Engineer: The target is the flagellar protein FliS: MSFAHNQAMSAYRTAAAQVPPNVAVVKLYDLAIRSIRLAIVSLGEGKVEDTYIAVNKACQVLRGLTSNLRFSPDNDMADTLKSTYVANMIALHTAFGKPDAARRYAQIAEGLLELRNAWADIAGMPRAKSLLQRSTSNAVRTPL

The starting binder is a nanobody: EVQLVESGGGLVQAGGSLRLSCVASGITIRRRIMAWYRQPPGNERDWVATIAGSLQSAADSVKGRFTVSRDNAKNTLYLQMNSLEPEDTATYYCWDHKGDIWGQGTLVTVSS

Predicted complex (target, then binder):
């Protein structure tokens, strides 16, 4: 074990501690995921306009997250997140009206849930269960 | 220099209302993700509510009682607090996510 390795681990812990107000970000992810889930429900009910409105709300959240990224010359995490948010917005729009839209929406929501839980870990918040687990169990919805 | 300055705190009776203001300088708050946090005496800072564009989210403990809004012309974020309870007693802070900038806080005391 090296002194430099221990300093690197200390720097990571310090950076993580300096991001404690991530609750606000996690809650925005929850809003986006909830909107996608509403799109799935609305689609299953044949409510095309409600599906579109729900998809647009999810995209509005992702756009807000994109425009509020903290870019740093020292790391590329914000660049990676920007690419991910943009890809998810495109995927949401591309899925609308397709025969497999509900499955695509579920896959997008699952990917966002993985990111949400990564942020929740940093923020000291509980992890949320996947759509498949929530759908299969039909149990009480897990809050954030 | 970027600054957030909270105001509007004070002493209020339970059941009362207050509106907190957070005036921003050095940044334009339009379309920014901004939030309110509060720190009760002797406790850690807790999330209260977030605004992102026209969308907002609030902690369960204040949902339905507190509303976040902004006035882009005045570059000001607001927290409208209704039906205040003694448990709402705290120093309230405004936070800008992108810049990771905090205000100095404004004290709210809710008496029974």
């Amino acid at each position: 074990m090296s002194f430099a390795h221990n300093q690197a681990m200390s720097a990571y812990r310090t950076a993580a501690a300096q991001v404690p107000p991530n609750v606000a970000v996690v809650k925005l992810y929850d809003l986006a995921i909830r909107s996608i889930r509403l799109a799935i429900v609305s689609l299953g009910e044949g409510k095309v306009e409600d599906t579109y409105i729900a998809v647009n709300k999810a995209c509005q959240v992702l756009r807000g997250l994109t425009s509020n990224l903290r870019f740093s010359p020292d790391n590329d995490m914000a660049d990676t997140l920007k690419s991910t948010y943009v890809a998810n917005m495109i995927a949401l729009h591309t899925a609308f009206g397709k025969p497999d839209a509900a499955r695509r929406y579920a896959q997008i929501a699952e990917g966002l849930l993985e990111l949400r839980n990564a942020w929740a870990d940093i923020a000291g918040m509980p992890r949320a269960k996947s759509l498949l687990q929530r759908s299969t169990s039909n149990a009480v919805r897990t809050p954030l | 220099e970027v600054q957030l300055v909270e105001s509007g705190g004070g002493l209020v009776q339970a059941g009362g209302s207050l509106r907190l203001s957070c005036v921003a300088s050095g940044i334009t708050i339009r379309r920014r993700i901004m939030a309110w946090y509060r720190q009760p005496p002797g406790n850690e800072r807790d999330w209260v509510a977030t605004i992102a564009g026209s969308l907002q989210s609030a902690a369960d403990s204040v949902k339905g009682r507190f509303t976040v809004s902004r006035d882009n012309a005045k570059n000001t974020l607001y927290l409208q607090m209704n039906s205040l309870e003694p448990e709402d007693t705290a120093t309230y802070y405004c936070w800008d996510h992108k810049g990771d900038i905090w205000g100095q806080g404004t004290l709210v005391t809710v008496s029974s």

Where do they meet?

Analyst: The site on FliS is mostly helical, with a nonpolar patch around Ala24, Val25, Leu28 and Leu65 and polar partners in Ser67, Asn68 and the loop residue Arg70. The nanobody uses all three binding loops, CDR1 to CDR3, plus its framework residues Tyr37 and Trp47. Numbering is sequential along each chain, with no antibody scheme. Every structure and binding effect here is computed rather than measured.

Engineer: What does the binder substitution A52N do?

Analyst: It ranks far lower than the start, which remains the current lead. Ala52 in CDR2 rests against the target's Leu28, while the asparagine variant cannot be placed reliably. A polar amide probably suits that nonpolar neighbor poorly.

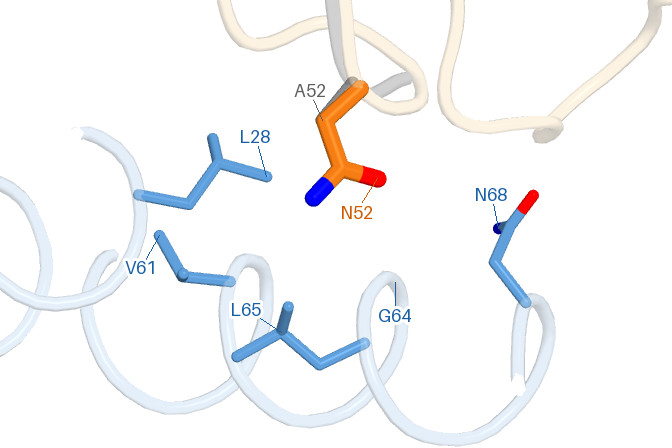
A52N laid onto the earlier pose, with the old side chain gray, the new one orange, and target Leu28, Val61, Gly64, Leu65 and Asn68 blue. Dashes in these pictures mark polar contacts in a single prediction; some don't hold up in repeat predictions, and the text doesn't count them.

Engineer: And D100L, in CDR3?

Analyst: Predicted binding is much weaker. Asp100 lies against the target's Arg70 and forms a salt bridge with it. Leucine has a similar shape but no charge, so losing that pairing may explain why no dependable pose emerges.

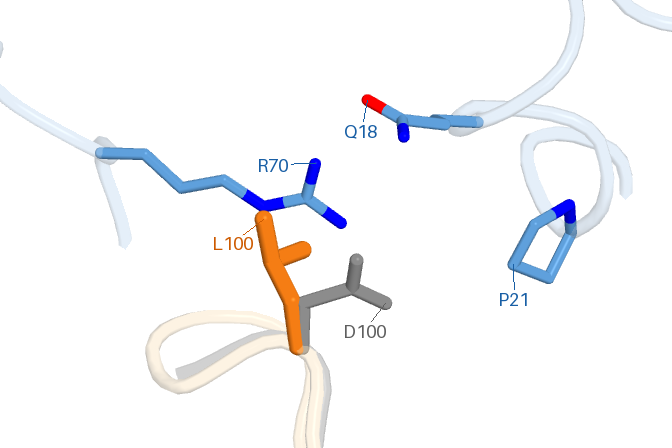
D100L overlaid on the earlier pose, with target Gln18, Pro21 and Arg70.

Engineer: How about L55Q/S57N, both in CDR2?

Analyst: The pair ranks far below the current lead. Leu55 contacts the target's Leu31 and Lys57, while Ser57 only grazes its Lys27. The new contacts are uncertain. Making Leu55 polar could sacrifice nonpolar packing, but the effects of the two substitutions cannot be separated.

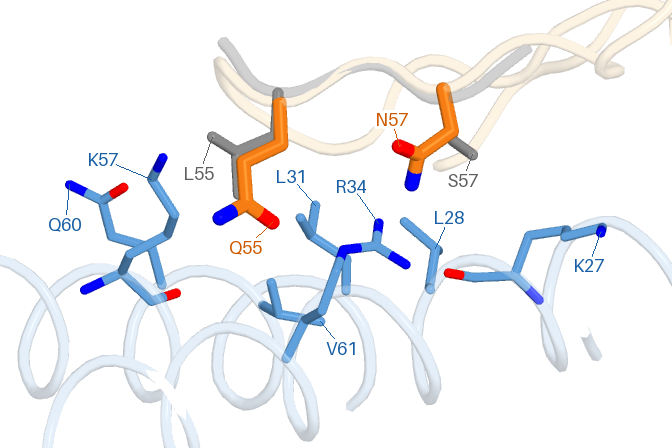
L55Q/S57N on the earlier pose, with target residues including Lys27, Leu31 and Lys57.

Engineer: What happens with A52V?

Analyst: It ranks far lower, with no trustworthy placement. Valine is nonpolar like the alanine that meets the target's Leu28, so hydrophobicity alone is insufficient. It branches right beside the backbone, which may put bulk where the loop cannot accommodate it.

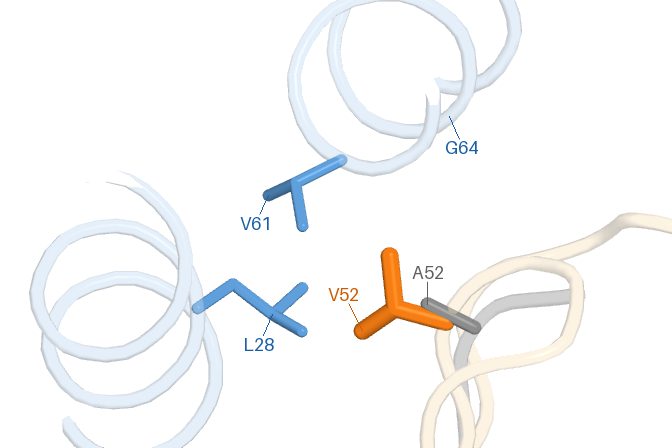
A52V superimposed on the earlier pose, with target Leu28, Val61 and Gly64.

Engineer: What about H97S?

Analyst: Predicted binding is weaker. His97 in CDR3 touches the target's Val25 and Asn68, and hydrogen-bonds to its Arg70 through both backbone and side chain. The variant's pose is uncertain, but serine is probably too short to span those partners as the ring does.

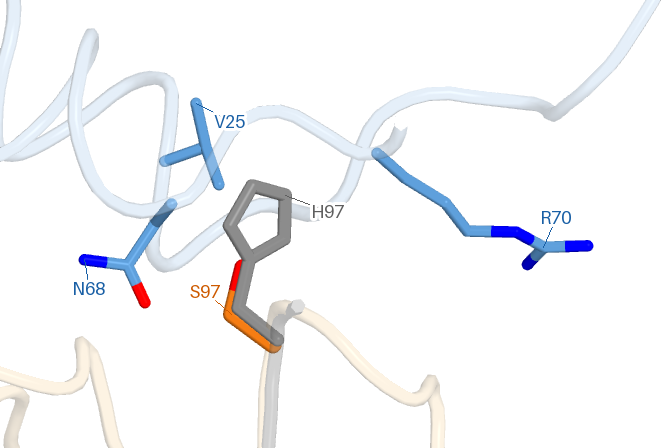
H97S with target Val25, Asn68 and Arg70.

Engineer: And I33L/H97D?

Analyst: This variant ranks much lower and has no reliable pose. Ile33 in CDR1 nestles against the target's Leu28, Leu65 and Asn68, and its backbone hydrogen-bonds to that asparagine. Leucine moves the branch point, while aspartate replaces the His97 ring with a short, charged group. Either or both could spoil the fit.

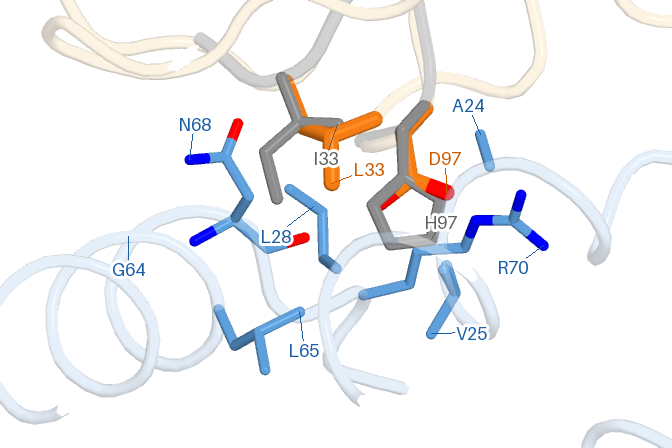
I33L/H97D laid onto the earlier pose, with target residues including Val25, Leu28, Leu65, Asn68 and Arg70.

Engineer: How does D100F fare?

Analyst: Its predicted binding is far weaker. An aromatic ring can stack against arginine in principle, but no convincing pose shows that here. Phenylalanine seems a poor replacement for the charge pairing between Asp100 and the target's Arg70.

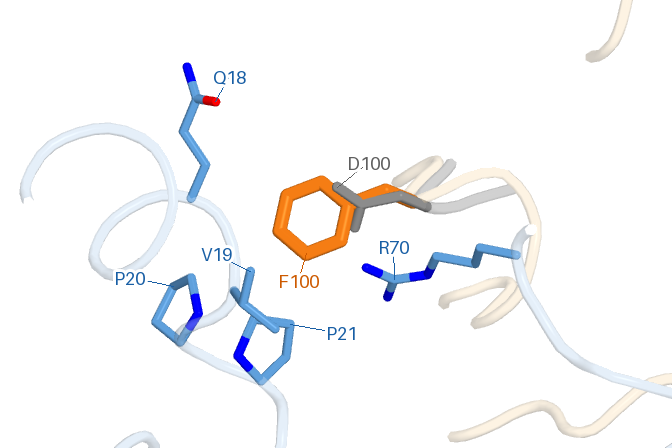
D100F on the earlier pose, with target Gln18, Val19, Pro20, Pro21 and Arg70.

Engineer: What does K98Y do?

Analyst: It ranks far below the current lead. Lys98 in CDR3 hydrogen-bonds to the backbone of the target's Ser67 and leans on its Asn68. Tyrosine's contacts are unresolved, though a stiff ring may be unable to follow the path of a slender, flexible lysine.

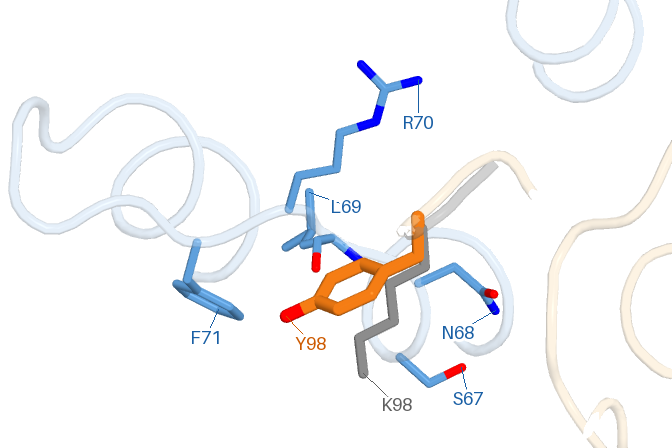
K98Y overlaid on the earlier pose, with target Ser67 through Phe71.

Engineer: And D100N?

Analyst: It ranks lower, though the drop is smaller than with leucine or phenylalanine. Asparagine keeps aspartate's size and polarity but cannot form a salt bridge with the target's Arg70. Its pose is also uncertain, yet the series suggests that polarity helps here and negative charge helps more.

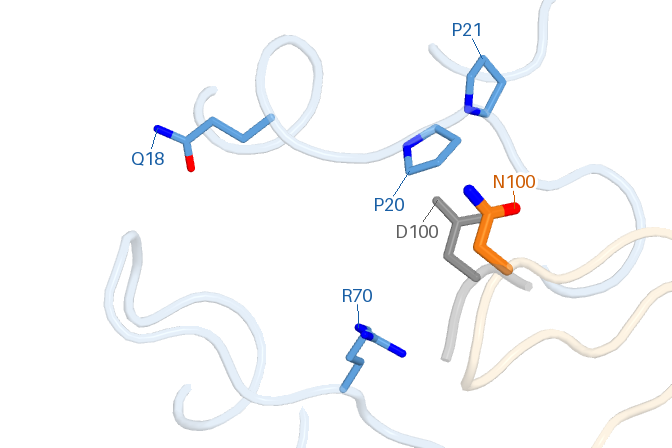
D100N with target Gln18, Pro20, Pro21 and Arg70.

Engineer: What about R31Y, in CDR1?

Analyst: Predicted binding becomes much weaker, and the variant has no settled pose. Arg31 hydrogen-bonds to the target's Asn68 only through its backbone, which tyrosine also has, so the contacts do not explain the loss.

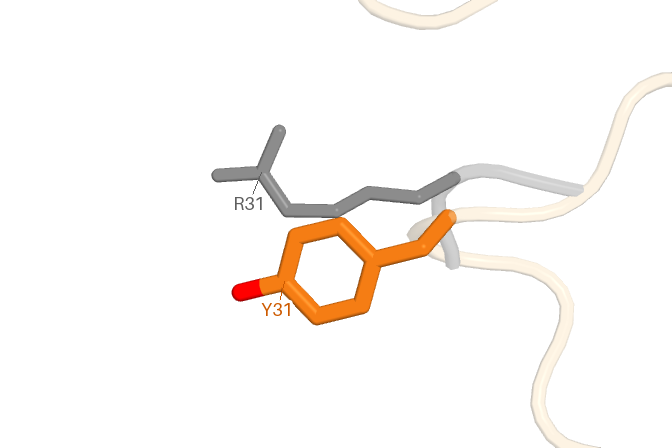
R31Y, with no target residue close enough to draw.

Engineer: How does S57T compare?

Analyst: It ranks higher and becomes the current lead. Where Ser57 only brushes the target's Lys27, Thr57 sits against it. Threonine keeps the hydroxyl and adds a methyl group, which plausibly meets the nonpolar stem of the lysine.

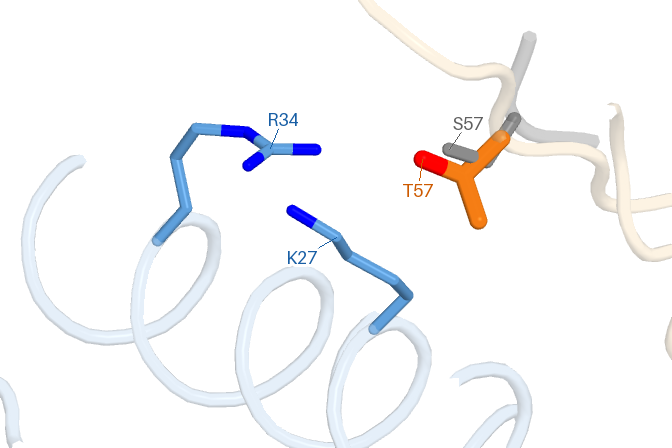
S57T with target Lys27 and Arg34.

Engineer: With Thr57 carried forward, what does H97E do?

Analyst: Predicted binding is far weaker. In the current lead, His97 contacts the target's Val25 and Asn68, hydrogen-bonds to the Asn68 backbone, and uses its own backbone to bond with Arg70. Glutamate gives no dependable pose. Despite the nearby arginine, a flexible acid may be a poor substitute for a ring beside Val25.

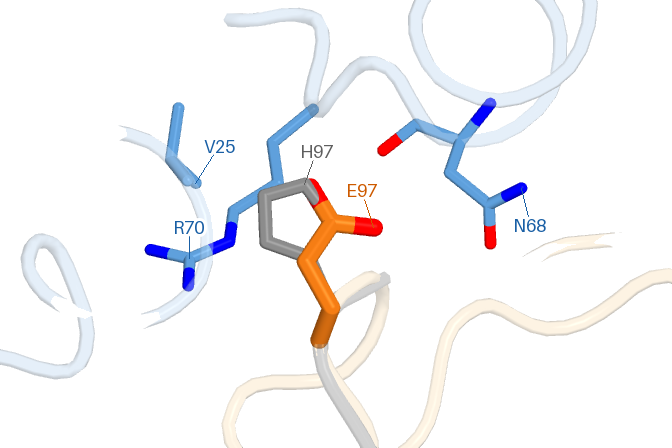
H97E laid onto the earlier pose, with target Val25, Asn68 and Arg70.

Engineer: And I33S?

Analyst: That ranks much lower. Ile33 in the current lead fits against the target's Leu28, Gly64, Leu65 and Asn68. The variant cannot be placed with confidence. Serine could keep the backbone hydrogen bond to Asn68, but would probably leave that largely nonpolar surface uncovered.

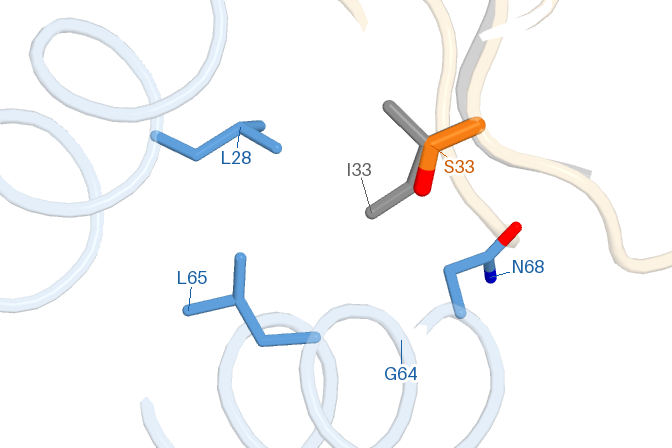
I33S on the earlier pose, with target Leu28, Gly64, Leu65 and Asn68.

Engineer: What comes of R31S/T50F?

Analyst: Much weaker predicted binding, with no reliable placement. Arg31 makes its backbone bond to the target's Asn68, and Thr50 in CDR2 lies against the target's Ala24 and Leu28. Phenylalanine might crowd that helix, but neither substitution appears alone, so the cause stays open.

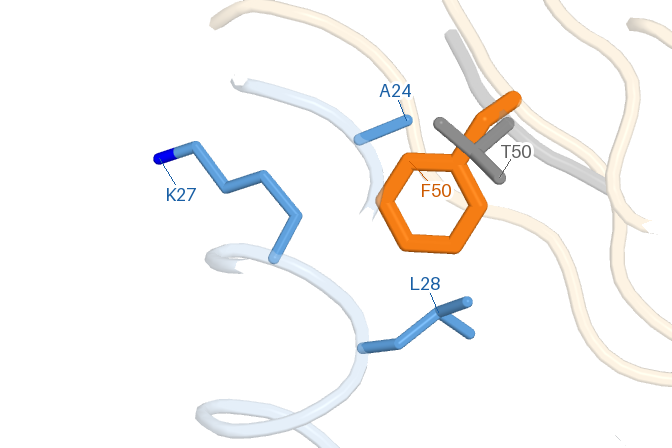
T50F with target Ala24, Lys27 and Leu28.

Engineer: What about R31H?

Analyst: Predicted binding is stronger, so His31 joins Thr57 in the current lead. Histidine makes the same backbone hydrogen bond to the target's Asn68 as arginine does. The contacts explain neither the gain nor why histidine and tyrosine fare so differently.

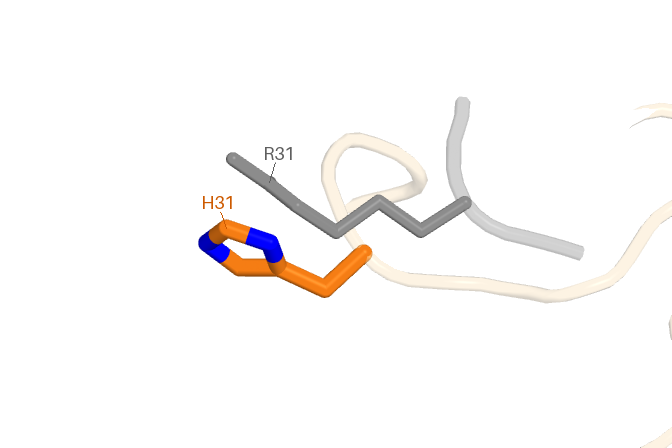
R31H, with no target residue near enough to be shown.

Engineer: How does K98F do on that background?

Analyst: It ranks far lower. Lys98 rests against the target's Asn68 in the current lead, whereas phenylalanine's contacts are undetermined. Together with the tyrosine result, this suggests that a bulky ring fits poorly or that lysine's charged tip matters.

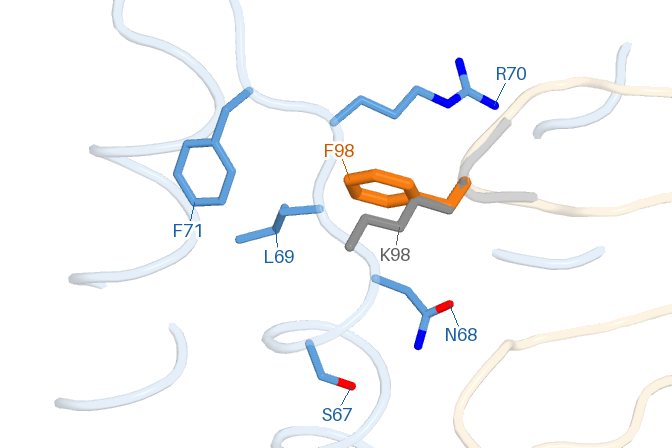
K98F superimposed on the earlier pose, with target Ser67 through Phe71.

Engineer: And R32D/A52L?

Analyst: The pair ranks higher and becomes the current lead. Asp32 in CDR1 only skims the target's Asn68, as Arg32 does. Leu52 keeps alanine's contact with the target's Leu28 and also reaches Gly64. Elsewhere, binder Leu55 gains packing against target Val61, and binder His97 against target Arg70, while binder Ile33 loses target Leu65 and binder Lys98 loses target Asn68.

Leucine is nonpolar, unlike asparagine, and branches farther out than valine, which may let it reach the space over the glycine. The charge reversal at position 32 could also contribute, so neither substitution gets sole credit.

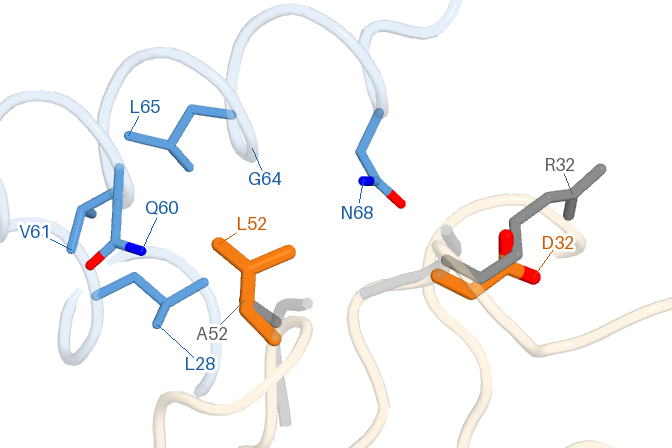
R32D/A52L with target Leu28, Gln60, Val61, Gly64, Leu65 and Asn68.

Engineer: Which design is best overall?

Analyst: The one carrying R31H/R32D/A52L/S57T, which ranks far higher than the start and has a confidently predicted interface: EVQLVESGGGLVQAGGSLRLSCVASGITIRHDIMAWYRQPPGNERDWVATILGSLQTAADSVKGRFTVSRDNAKNTLYLQMNSLEPEDTATYYCWDHKGDIWGQGTLVTVSS

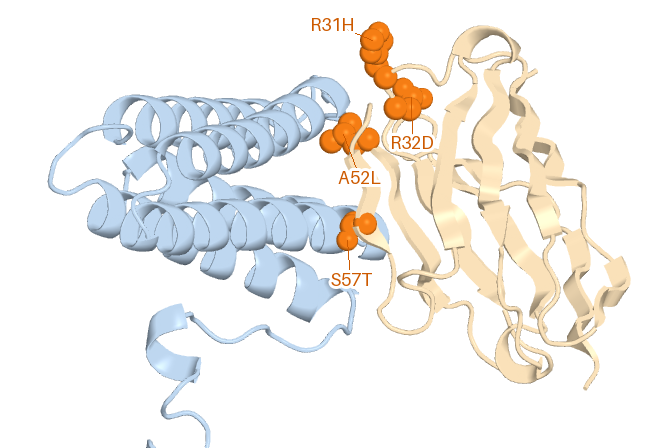
The whole final complex, with the target pale blue, the binder pale orange, and side chains that differ from the start as orange spheres.

Engineer: So what does this target want from a binder?

Analyst: The predictions favor well-fitted, largely nonpolar cover for its helices. Binder Ile33, Thr50 and Leu52 gather around target Leu28, and binder Leu55 lies along target Lys57, Gln60 and Val61. Threonine suits position 57, where it meets target Lys27 and, in the final design, hydrogen-bonds to Arg34. The binder's aromatic Tyr37, Trp47 and Trp95 engage the region around target Asn22 and Ala24, though no variant tests them.

Around the target's Ser67, Asn68 and Arg70, they favor polar partners: histidine at binder position 97, lysine at 98 and aspartate at 100, along with backbone hydrogen bonds from His31 and Ile33. Asp100 still touches target Arg70 in the final design but lacks the starting salt bridge, so the role of its charge remains an inference. Histidine is preferred at 31 for no evident reason, and Asp32 and Leu52 are supported only as a pair.

The predictions argue against serine at 33, asparagine or valine at 52, serine or glutamate at 97, tyrosine or phenylalanine at 98, uncharged replacements at 100 and tyrosine at 31. L55Q/S57N, I33L/H97D and R31S/T50F are disfavored as pairs. Positions 31 and 52 both change in the best design, however, so a poor result with one side chain does not rule out another.